The binder covers a patch on an archaeal HTH bat-type domain-containing protein where a lysine-rich helix lies beside an exposed strand, with hydrophobic side chains between them. All structures and changes in binding described here come from computation, not from measurement.

Target sequence: MMEAVISLKIPQNWMSEIPEKHPVTIKVIDRVPYSDRGVKDLVEIAGPQDVMDEVLRDIRKNPMVTKVETTMTERGKLIGAVTTSRCDICRILTDSDVFLISAETRDNGKVDWTLVLSDKAVLKDIFDHLKNKSVEAELVKLTKIDDKESLTERQDKIAKVAFERGYFDYPKRISLRELARMFEVSPSTLSEILRKGQRKIVLDYFKKQRQTI

Starting binder, a 66-residue minibinder: RIVNNGVEIIDPAVREIYLRGKSAGYEIIMTPDGLPSVKIYAADLDDKDRKLSLYLDIVEEAWDAN

Folding the sequences together gives this model.
């Protein structure tokens, strides 16, 4: 398994056009095919709350956008579904054997695709399609997804129980000693297991944040 | 010791990718997270995609060897 970041300029795309006019960032967090040539995107739009109504109007004015559904417009973040009738470039991903982790807007009208894939041949096929459509695209990063950077099964189980029982609450609803008793380990052993799991979670959070910056 | 863009290259697989990639003429810049960033443009691919294919081979061989 590998993670790839591709930076590209999608011509005549609502997602590329909106940040040129408004001080917002758009992130696609899920995408499914819609009809023959379109997509339905679950998006986050982050920016000043006072521009969001104008942003939504401009999204709806785009000729390829057929539907916009919003679920939240306060607190400086908007979550919604945007349906497009046609995006041939977007369909490259939905027709490929990849997982889209995110598509996020950058400066200068570029979008970063963060993808997970198992076979380098899939990446070659994506680049061939982008070349054939004359898309300005660049492979930026390619990393190995290593199981050593994931929580172990034990760390995951313990972290889940700790969270559910309120170990991370203020004030705590369960003590370290009580939680250690549940798992039949010493408090120092449990503390080390939790620390290792927290470190992995924090590293993963900042890794995703760096990819969006 | 190898340093690029203010980042020391410690991971053996990353070091191999950097050294072999530089030797093959790729532009590689280390990012603050200790991972290599490469610049391979779709417009620069030839009919056989050799520039992309060679880089993918370098990366895969480095991962397998380390």

At the outset, the binder's second strand pairs with the target's backbone at L139 and V140, while its second helix lies along target K120, K124, F127 and K131. Edits are always made in the binder, and each candidate is built from and compared with the best design so far.

## Candidate 1

What happens to affinity for the target when D47N/L56R is introduced into the binder?

Result: Predicted affinity falls sharply. In the starting helix, L56 rests against target K120 and K124, while D47 only grazes target K131. The edited binder cannot be placed reliably. An arginine between two lysines plausibly brings repulsion, though its effect cannot be separated from that of D47N. Neither edit is kept.

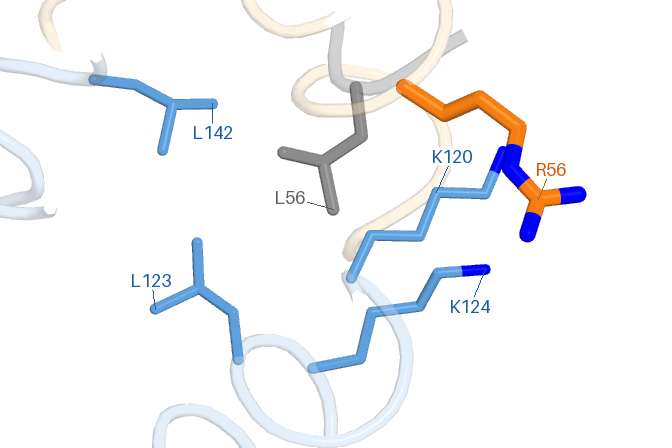
L56R laid onto the earlier pose, with the old side chain gray, the new one orange, and target K120, L123, K124 and L142 blue. The close-ups each come from a single predicted structure, whose polar contacts are dashed; the description keeps to bonds found in a majority of the models.

## Candidate 2

What does K39Q/D46Q do to the strength of the complex?

Result: It weakens the modelled complex, and the starting design stays. Beforehand, strand residue K39 lightly touches target E138 and L139, and the backbone of helix residue D46 hydrogen-bonds to target K131. Afterwards the binding position is uncertain. Each glutamine removes a charge near an opposite one on the target, which may reduce attraction.

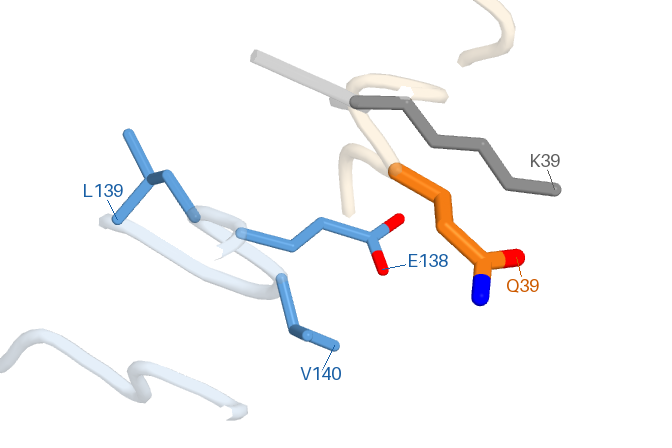
K39Q beside target E138, L139 and V140.

## Candidate 3

Is there any binding benefit from Y41E/S53D?

Result: None. The pair is a large predicted liability and is dropped. Loop residue Y41 originally lies against target E138, and helix residue S53 just reaches target K124. No dependable arrangement emerges for the variant. A glutamate at 41 would replace aromatic packing with an acid facing another acid, a possible cause of the loss.

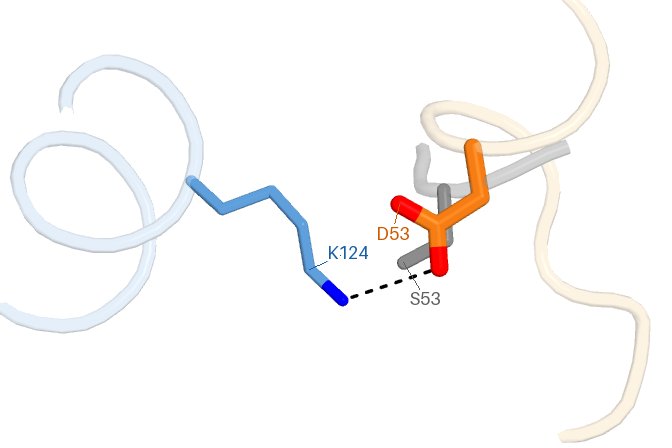
S53D beside target K124.

## Candidate 4

How does affinity respond when D33P/P36R is introduced?

Result: Computed affinity drops steeply, so both edits are set aside. Loop residue D33 gives up the charge that bridges to target K141. P36, at the fringe of target V140 and K141, becomes positive near that same lysine. Charge repulsion or a backbone reshaped by moving a proline could be responsible, but there is no trustworthy model of the new complex.

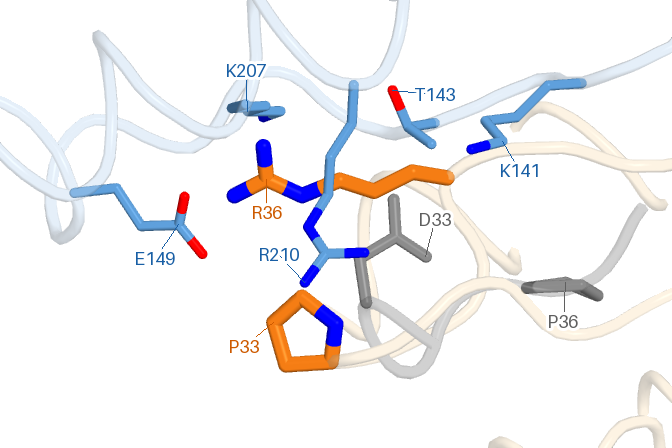
D33P/P36R laid onto the earlier pose, with target residues including K141 and T143.

## Candidate 5

What does Y18F/I40Q do to the strength of the complex?

Result: It is predicted to weaken it greatly, and is not kept. Y18, in the first helix, has no lasting target contact. Strand residue I40 meets target L139 through both its side chain and a backbone hydrogen bond. A polar glutamine probably suits that leucine poorly, although the variant's placement is too uncertain to confirm this.

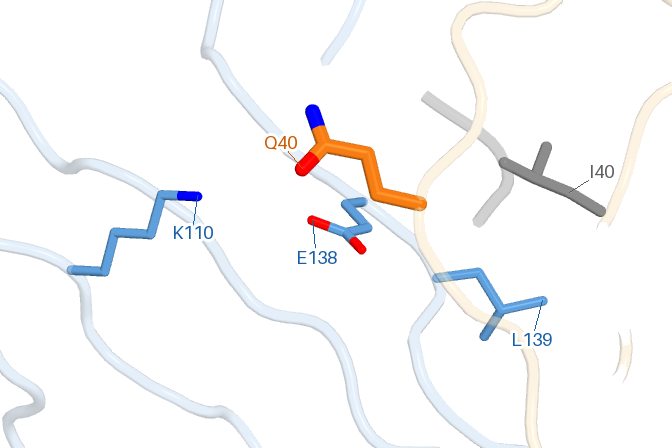
I40Q laid onto the earlier pose, near target K110, E138 and L139.

## Candidate 6

Does L35D/E60W bring any binding benefit?

Result: Yes, a predicted benefit, and this becomes the best design so far. On the strand, D35 keeps the leucine's contact with target T143 and adds packing and a salt bridge with target K141. On the helix, W60 gives up the salt bridge to target K120 but spreads over target M2, L117, K120 and L142, hydrogen-bonding to the backbone of target S118. Binder W63 loses touch with target L142 and T143. Either the new charge pair or the broader packing could supply the gain.

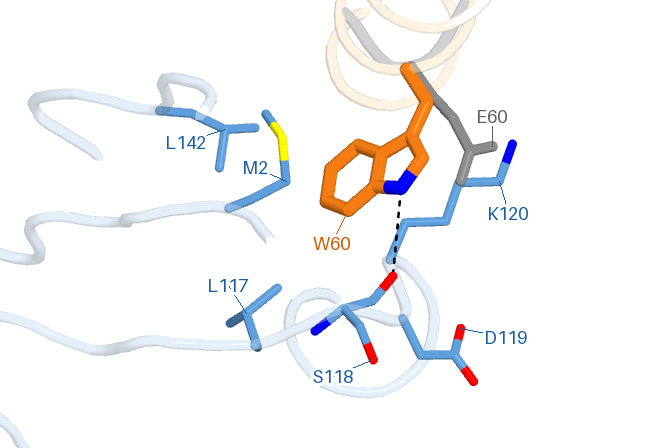
E60W with the old binder laid onto the new pose, among target M2, L117, S118, K120 and L142.

## Candidate 7

What happens to affinity when T31E/L45E is introduced?

Result: Predicted affinity rises, and both edits carry forward. E31, on the first strand, brushes target K141, where threonine made no steady contact. E45, on the helix, gives up the leucine's packing against target F127 and only skims target K131.

The binder also shifts. Its P36 and V38 gain packing against target T143 and V140 respectively, and its K48 bonds to the backbone of target A137. The D35 salt bridge and the hydrogen bonds from binder S37 and I40 disappear. Added acids may suit this lysine-rich surface, but the contacts give no simple explanation.

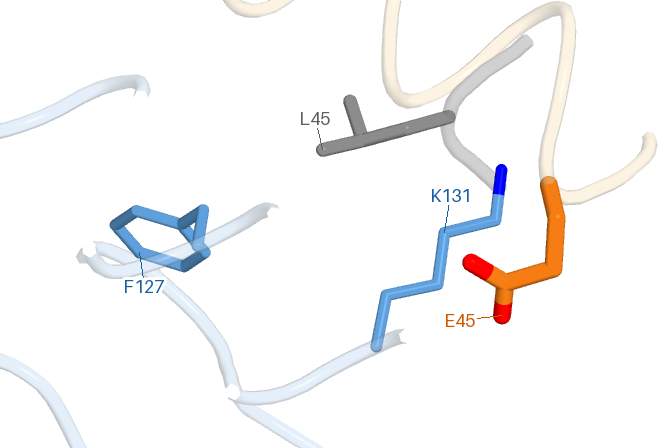
L45E beside target F127 and K131.

## Candidate 8

What does S37K/E45D/L52V do to the strength of the complex?

Result: It weakens it severely in the prediction, and the edits are discarded. Before the change, S37 lies against target V140 and K141, E45 is marginal, and helix residue L52 nestles against target F127 and L139. The variant finds no convincing fit. Valine may be too short for that hydrophobic pair, and a lysine at 37 may repel target K141.

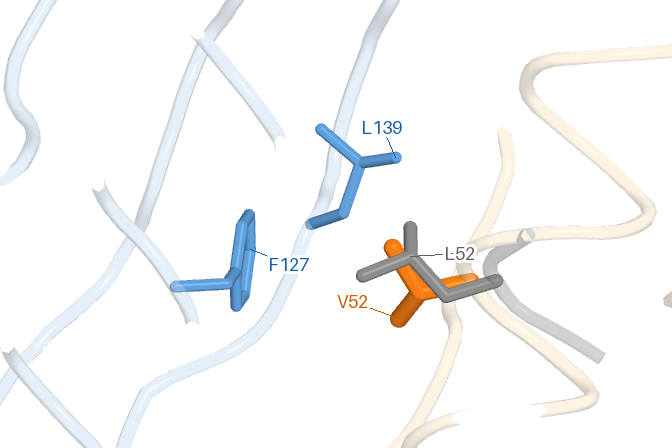
L52V beside target F127 and L139.

## Candidate 9

Is there any binding benefit from D35A/S37L/W60E?

Result: Yes, binding is predicted to improve, making this the best design so far. A35 sheds the aspartate's contact with target T143 and its salt bridge to target K207, but also its uncomfortable closeness to target E3. L37 leans on target K141, where serine touched both that lysine and V140. E60 trades the tryptophan's broad packing for the original salt bridge to target K120.

Binder E31 now bridges to target K141, and binder W63 regains target T143 as binder P36 loses its packing there. Position 60 has changed in both directions within improved candidates, so neither side chain is shown to be superior.

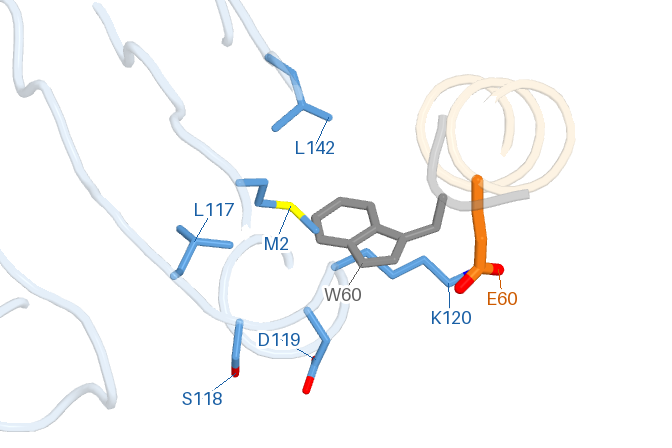
W60E among target M2, L117, S118, K120 and L142.

## Candidate 10

What becomes of affinity when V38M/D46L is introduced?

Result: Modelled affinity falls a long way, and neither edit stays. M38 retains the strand's backbone hydrogen bond to target V140 and its contact with target L139, but lacks the valine's packing against V140. L46 forfeits the salt bridge that aspartate now makes with target K131. Binder Y55 also leaves target L142. A new bridge from binder D33 to target K141 apparently cannot offset these losses.

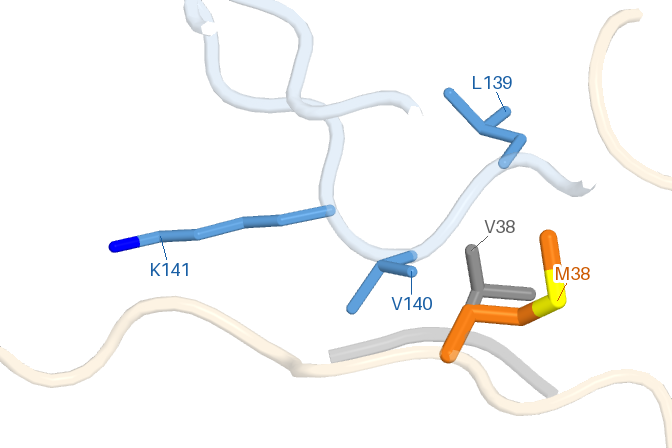
V38M beside target L139, V140 and K141.

## Candidate 11

How does P32V/K39I/W63S affect the strength of the complex?

Result: The complex is expected to be much weaker, so the edits are dropped. Loop residue P32 has no regular partner, but K39 forms a salt bridge with target E138, and W63, near the helix end, covers target M2, L142, T143 and K144. Isoleucine cannot pair charges and serine cannot fill the ring's space. Both losses may matter, though the new arrangement is unresolved.

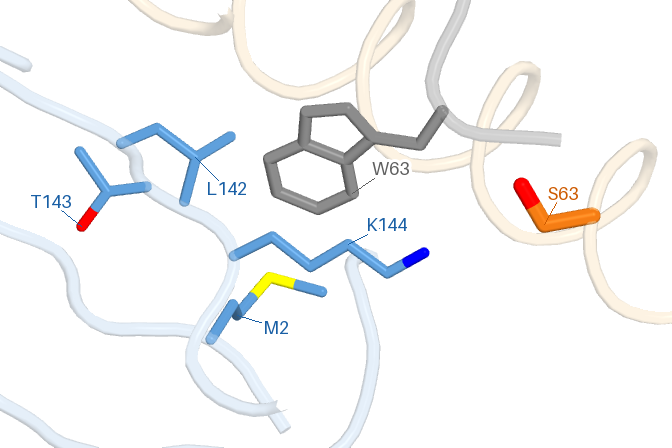
W63S laid onto the earlier pose, with target M2, L142, T143 and K144.

## Candidate 12

Does G34Q/A35D offer any binding benefit?

Result: No predicted benefit and no real harm, so the best design so far is unchanged. Strand residue Q34 adds a hydrogen bond to target K141 that glycine lacked, while binder E31 loses its bridge to that lysine. D35 reaches target T143 but sits near the like charge of target E3. The gains and costs seem to cancel.

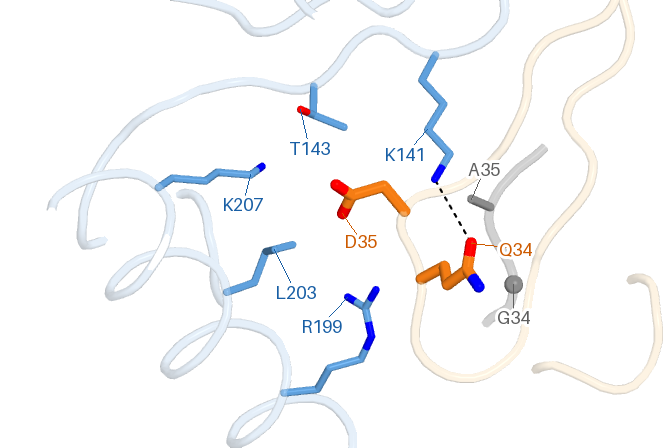
G34Q/A35D with target residues including K141, T143 and K207.

## Candidate 13

What happens to affinity when D33Q/W63E is introduced?

Result: Predicted affinity plunges, and the pair is rejected. D33 has no persistent target contact at this stage, so suspicion falls on position 63. Glutamate could in principle pair with target K144, but offers little to replace the tryptophan's surface against target M2 and L142. This remains an inference, as the variant has no reliable placement.

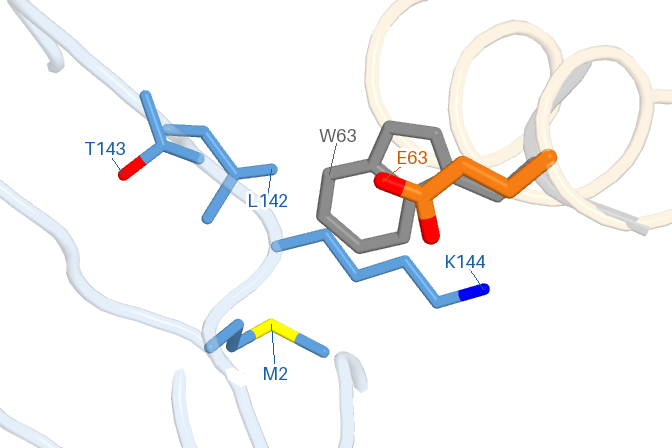
W63E laid onto the earlier pose, with target M2, L142, T143 and K144.

## Candidate 14

What does P36Q/W63Y do to the strength of the complex?

Result: It weakens the computed complex markedly and is not carried forward. Replacing the loosely contacting proline lets the backbone at 36 hydrogen-bond to target L142 and T143. Y63, however, touches only target K144, losing M2, L142 and T143. The smaller aromatic ring seems to cost more than the new bonds return, though the edits are not tested separately.

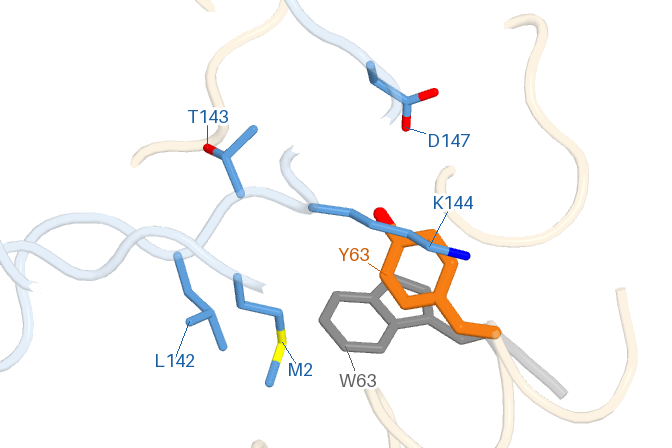
W63Y with target M2, L142, T143, K144 and D147.

## Candidate 15

Is there any binding benefit from D33W/G34M/V38M?

Result: None. The set is a heavy predicted liability and is left behind. D33 and G34 make no steady target contact, whereas V38 holds target L139 and V140. With the variant's position undetermined, contacts cannot explain the result. Added bulk may distort the entry to the strand, and V38M is shared with candidate 10, which casts suspicion on it without isolating it.

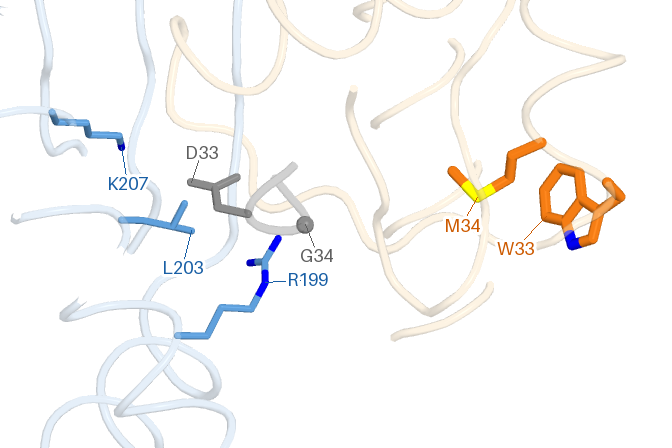
D33W/G34M laid onto the earlier pose, near target R199, L203 and K207.

## Candidate 16

How does affinity change when D33E/E45L/D49S is introduced?

Result: Computed affinity falls sharply, and the edits are not retained. D33 and E45 have little direct contact, but helix residue D49 bridges to target K124 and K131, despite sitting near target D128. Serine would remove that repulsion along with the bridges, and leucine at 45 takes away another acid. Lost attraction is a reasonable reading, although no clear binding position emerges.

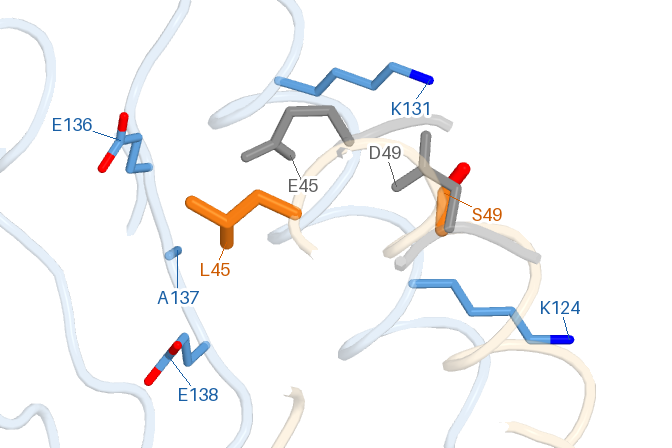
E45L/D49S with target residues including K124, K131 and A137.

## Candidate 17

What does K39Y/E45W/Y55E do to the strength of the complex?

Result: It is predicted to weaken it substantially, so nothing is kept. K39Y removes the partner of target E138, and E45W puts bulk near target K131. Y55E swaps a helix ring lying against target L139 and L142 for a charge that would be costly to bury. Any of these could contribute, and the new complex cannot be modelled with confidence.

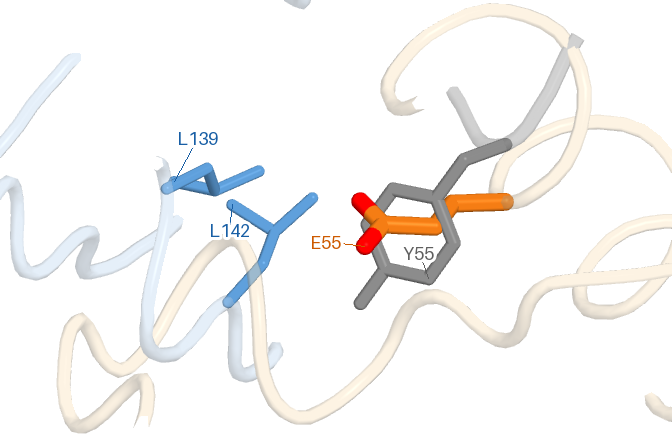
Y55E laid onto the earlier pose, beside target L139 and L142.

## Candidate 18

Does S53D/D64N bring any binding benefit?

Result: Neither benefit nor harm is predicted, and the best design so far stands. D53 turns a glancing contact with target K124 into packing and a salt bridge, while position 64 stays off the interface. The bridge may add little because binder D49 already pairs with that lysine. Tolerance of S53D here points toward Y41E as the trouble in candidate 3, although the surrounding designs differ.

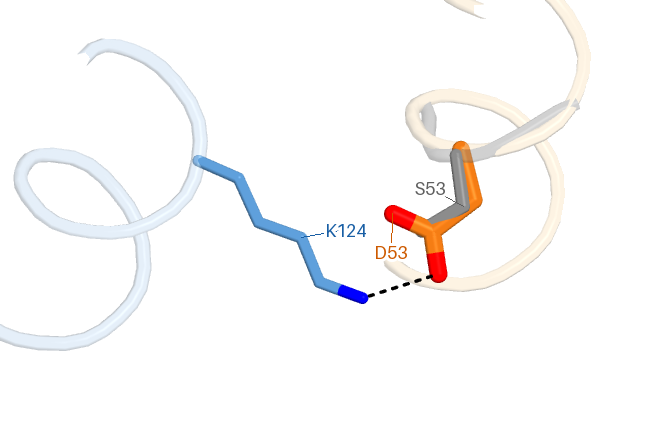
S53D next to target K124.

## What does this target want from a binder?

The best design overall is candidate 9, which differs from the start by T31E/L35A/S37L/L45E. Its predicted binding is far better than the start's, and its interface is modelled with confidence.

Final sequence: RIVNNGVEIIDPAVREIYLRGKSAGYEIIMEPDGAPLVKIYAADEDDKDRKLSLYLDIVEEAWDAN

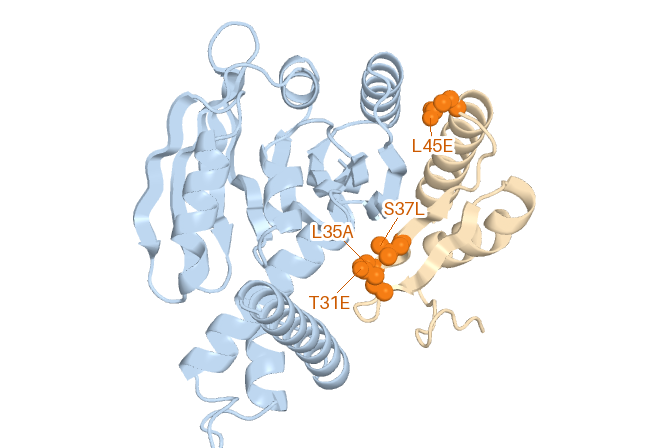
The whole final complex, with the target pale blue, the binder pale orange and the side chains that differ from the start as orange spheres.

The predictions favor a strand that pairs with the target's backbone, beside a helix that covers its hydrophobic side chains. On the strand, compact V38 holds target L139 and V140. On the helix, L52 meets target F127 and L139, Y55 and V59 meet target L142, and L56 lies along target K120. Position 63 appears to need tryptophan's large ring, since candidates carrying serine, glutamate or tyrosine there all fare far worse.

Around this core, the predictions favor complementary charges: binder E31 for target K141, binder D46 and D49 for target K131 and K124, binder D57 and E60 for target K120, and binder K39 for target E138. Positions 35 and 60 accept quite different side chains, and an extra salt bridge does not guarantee a gain.

They disfavor charged or smaller residues in the hydrophobic core, methionine at 38, positive charges beside the target's lysines, and removal of the acids at 46 and 49. Because every candidate combines edits, these preferences for single positions remain inferences.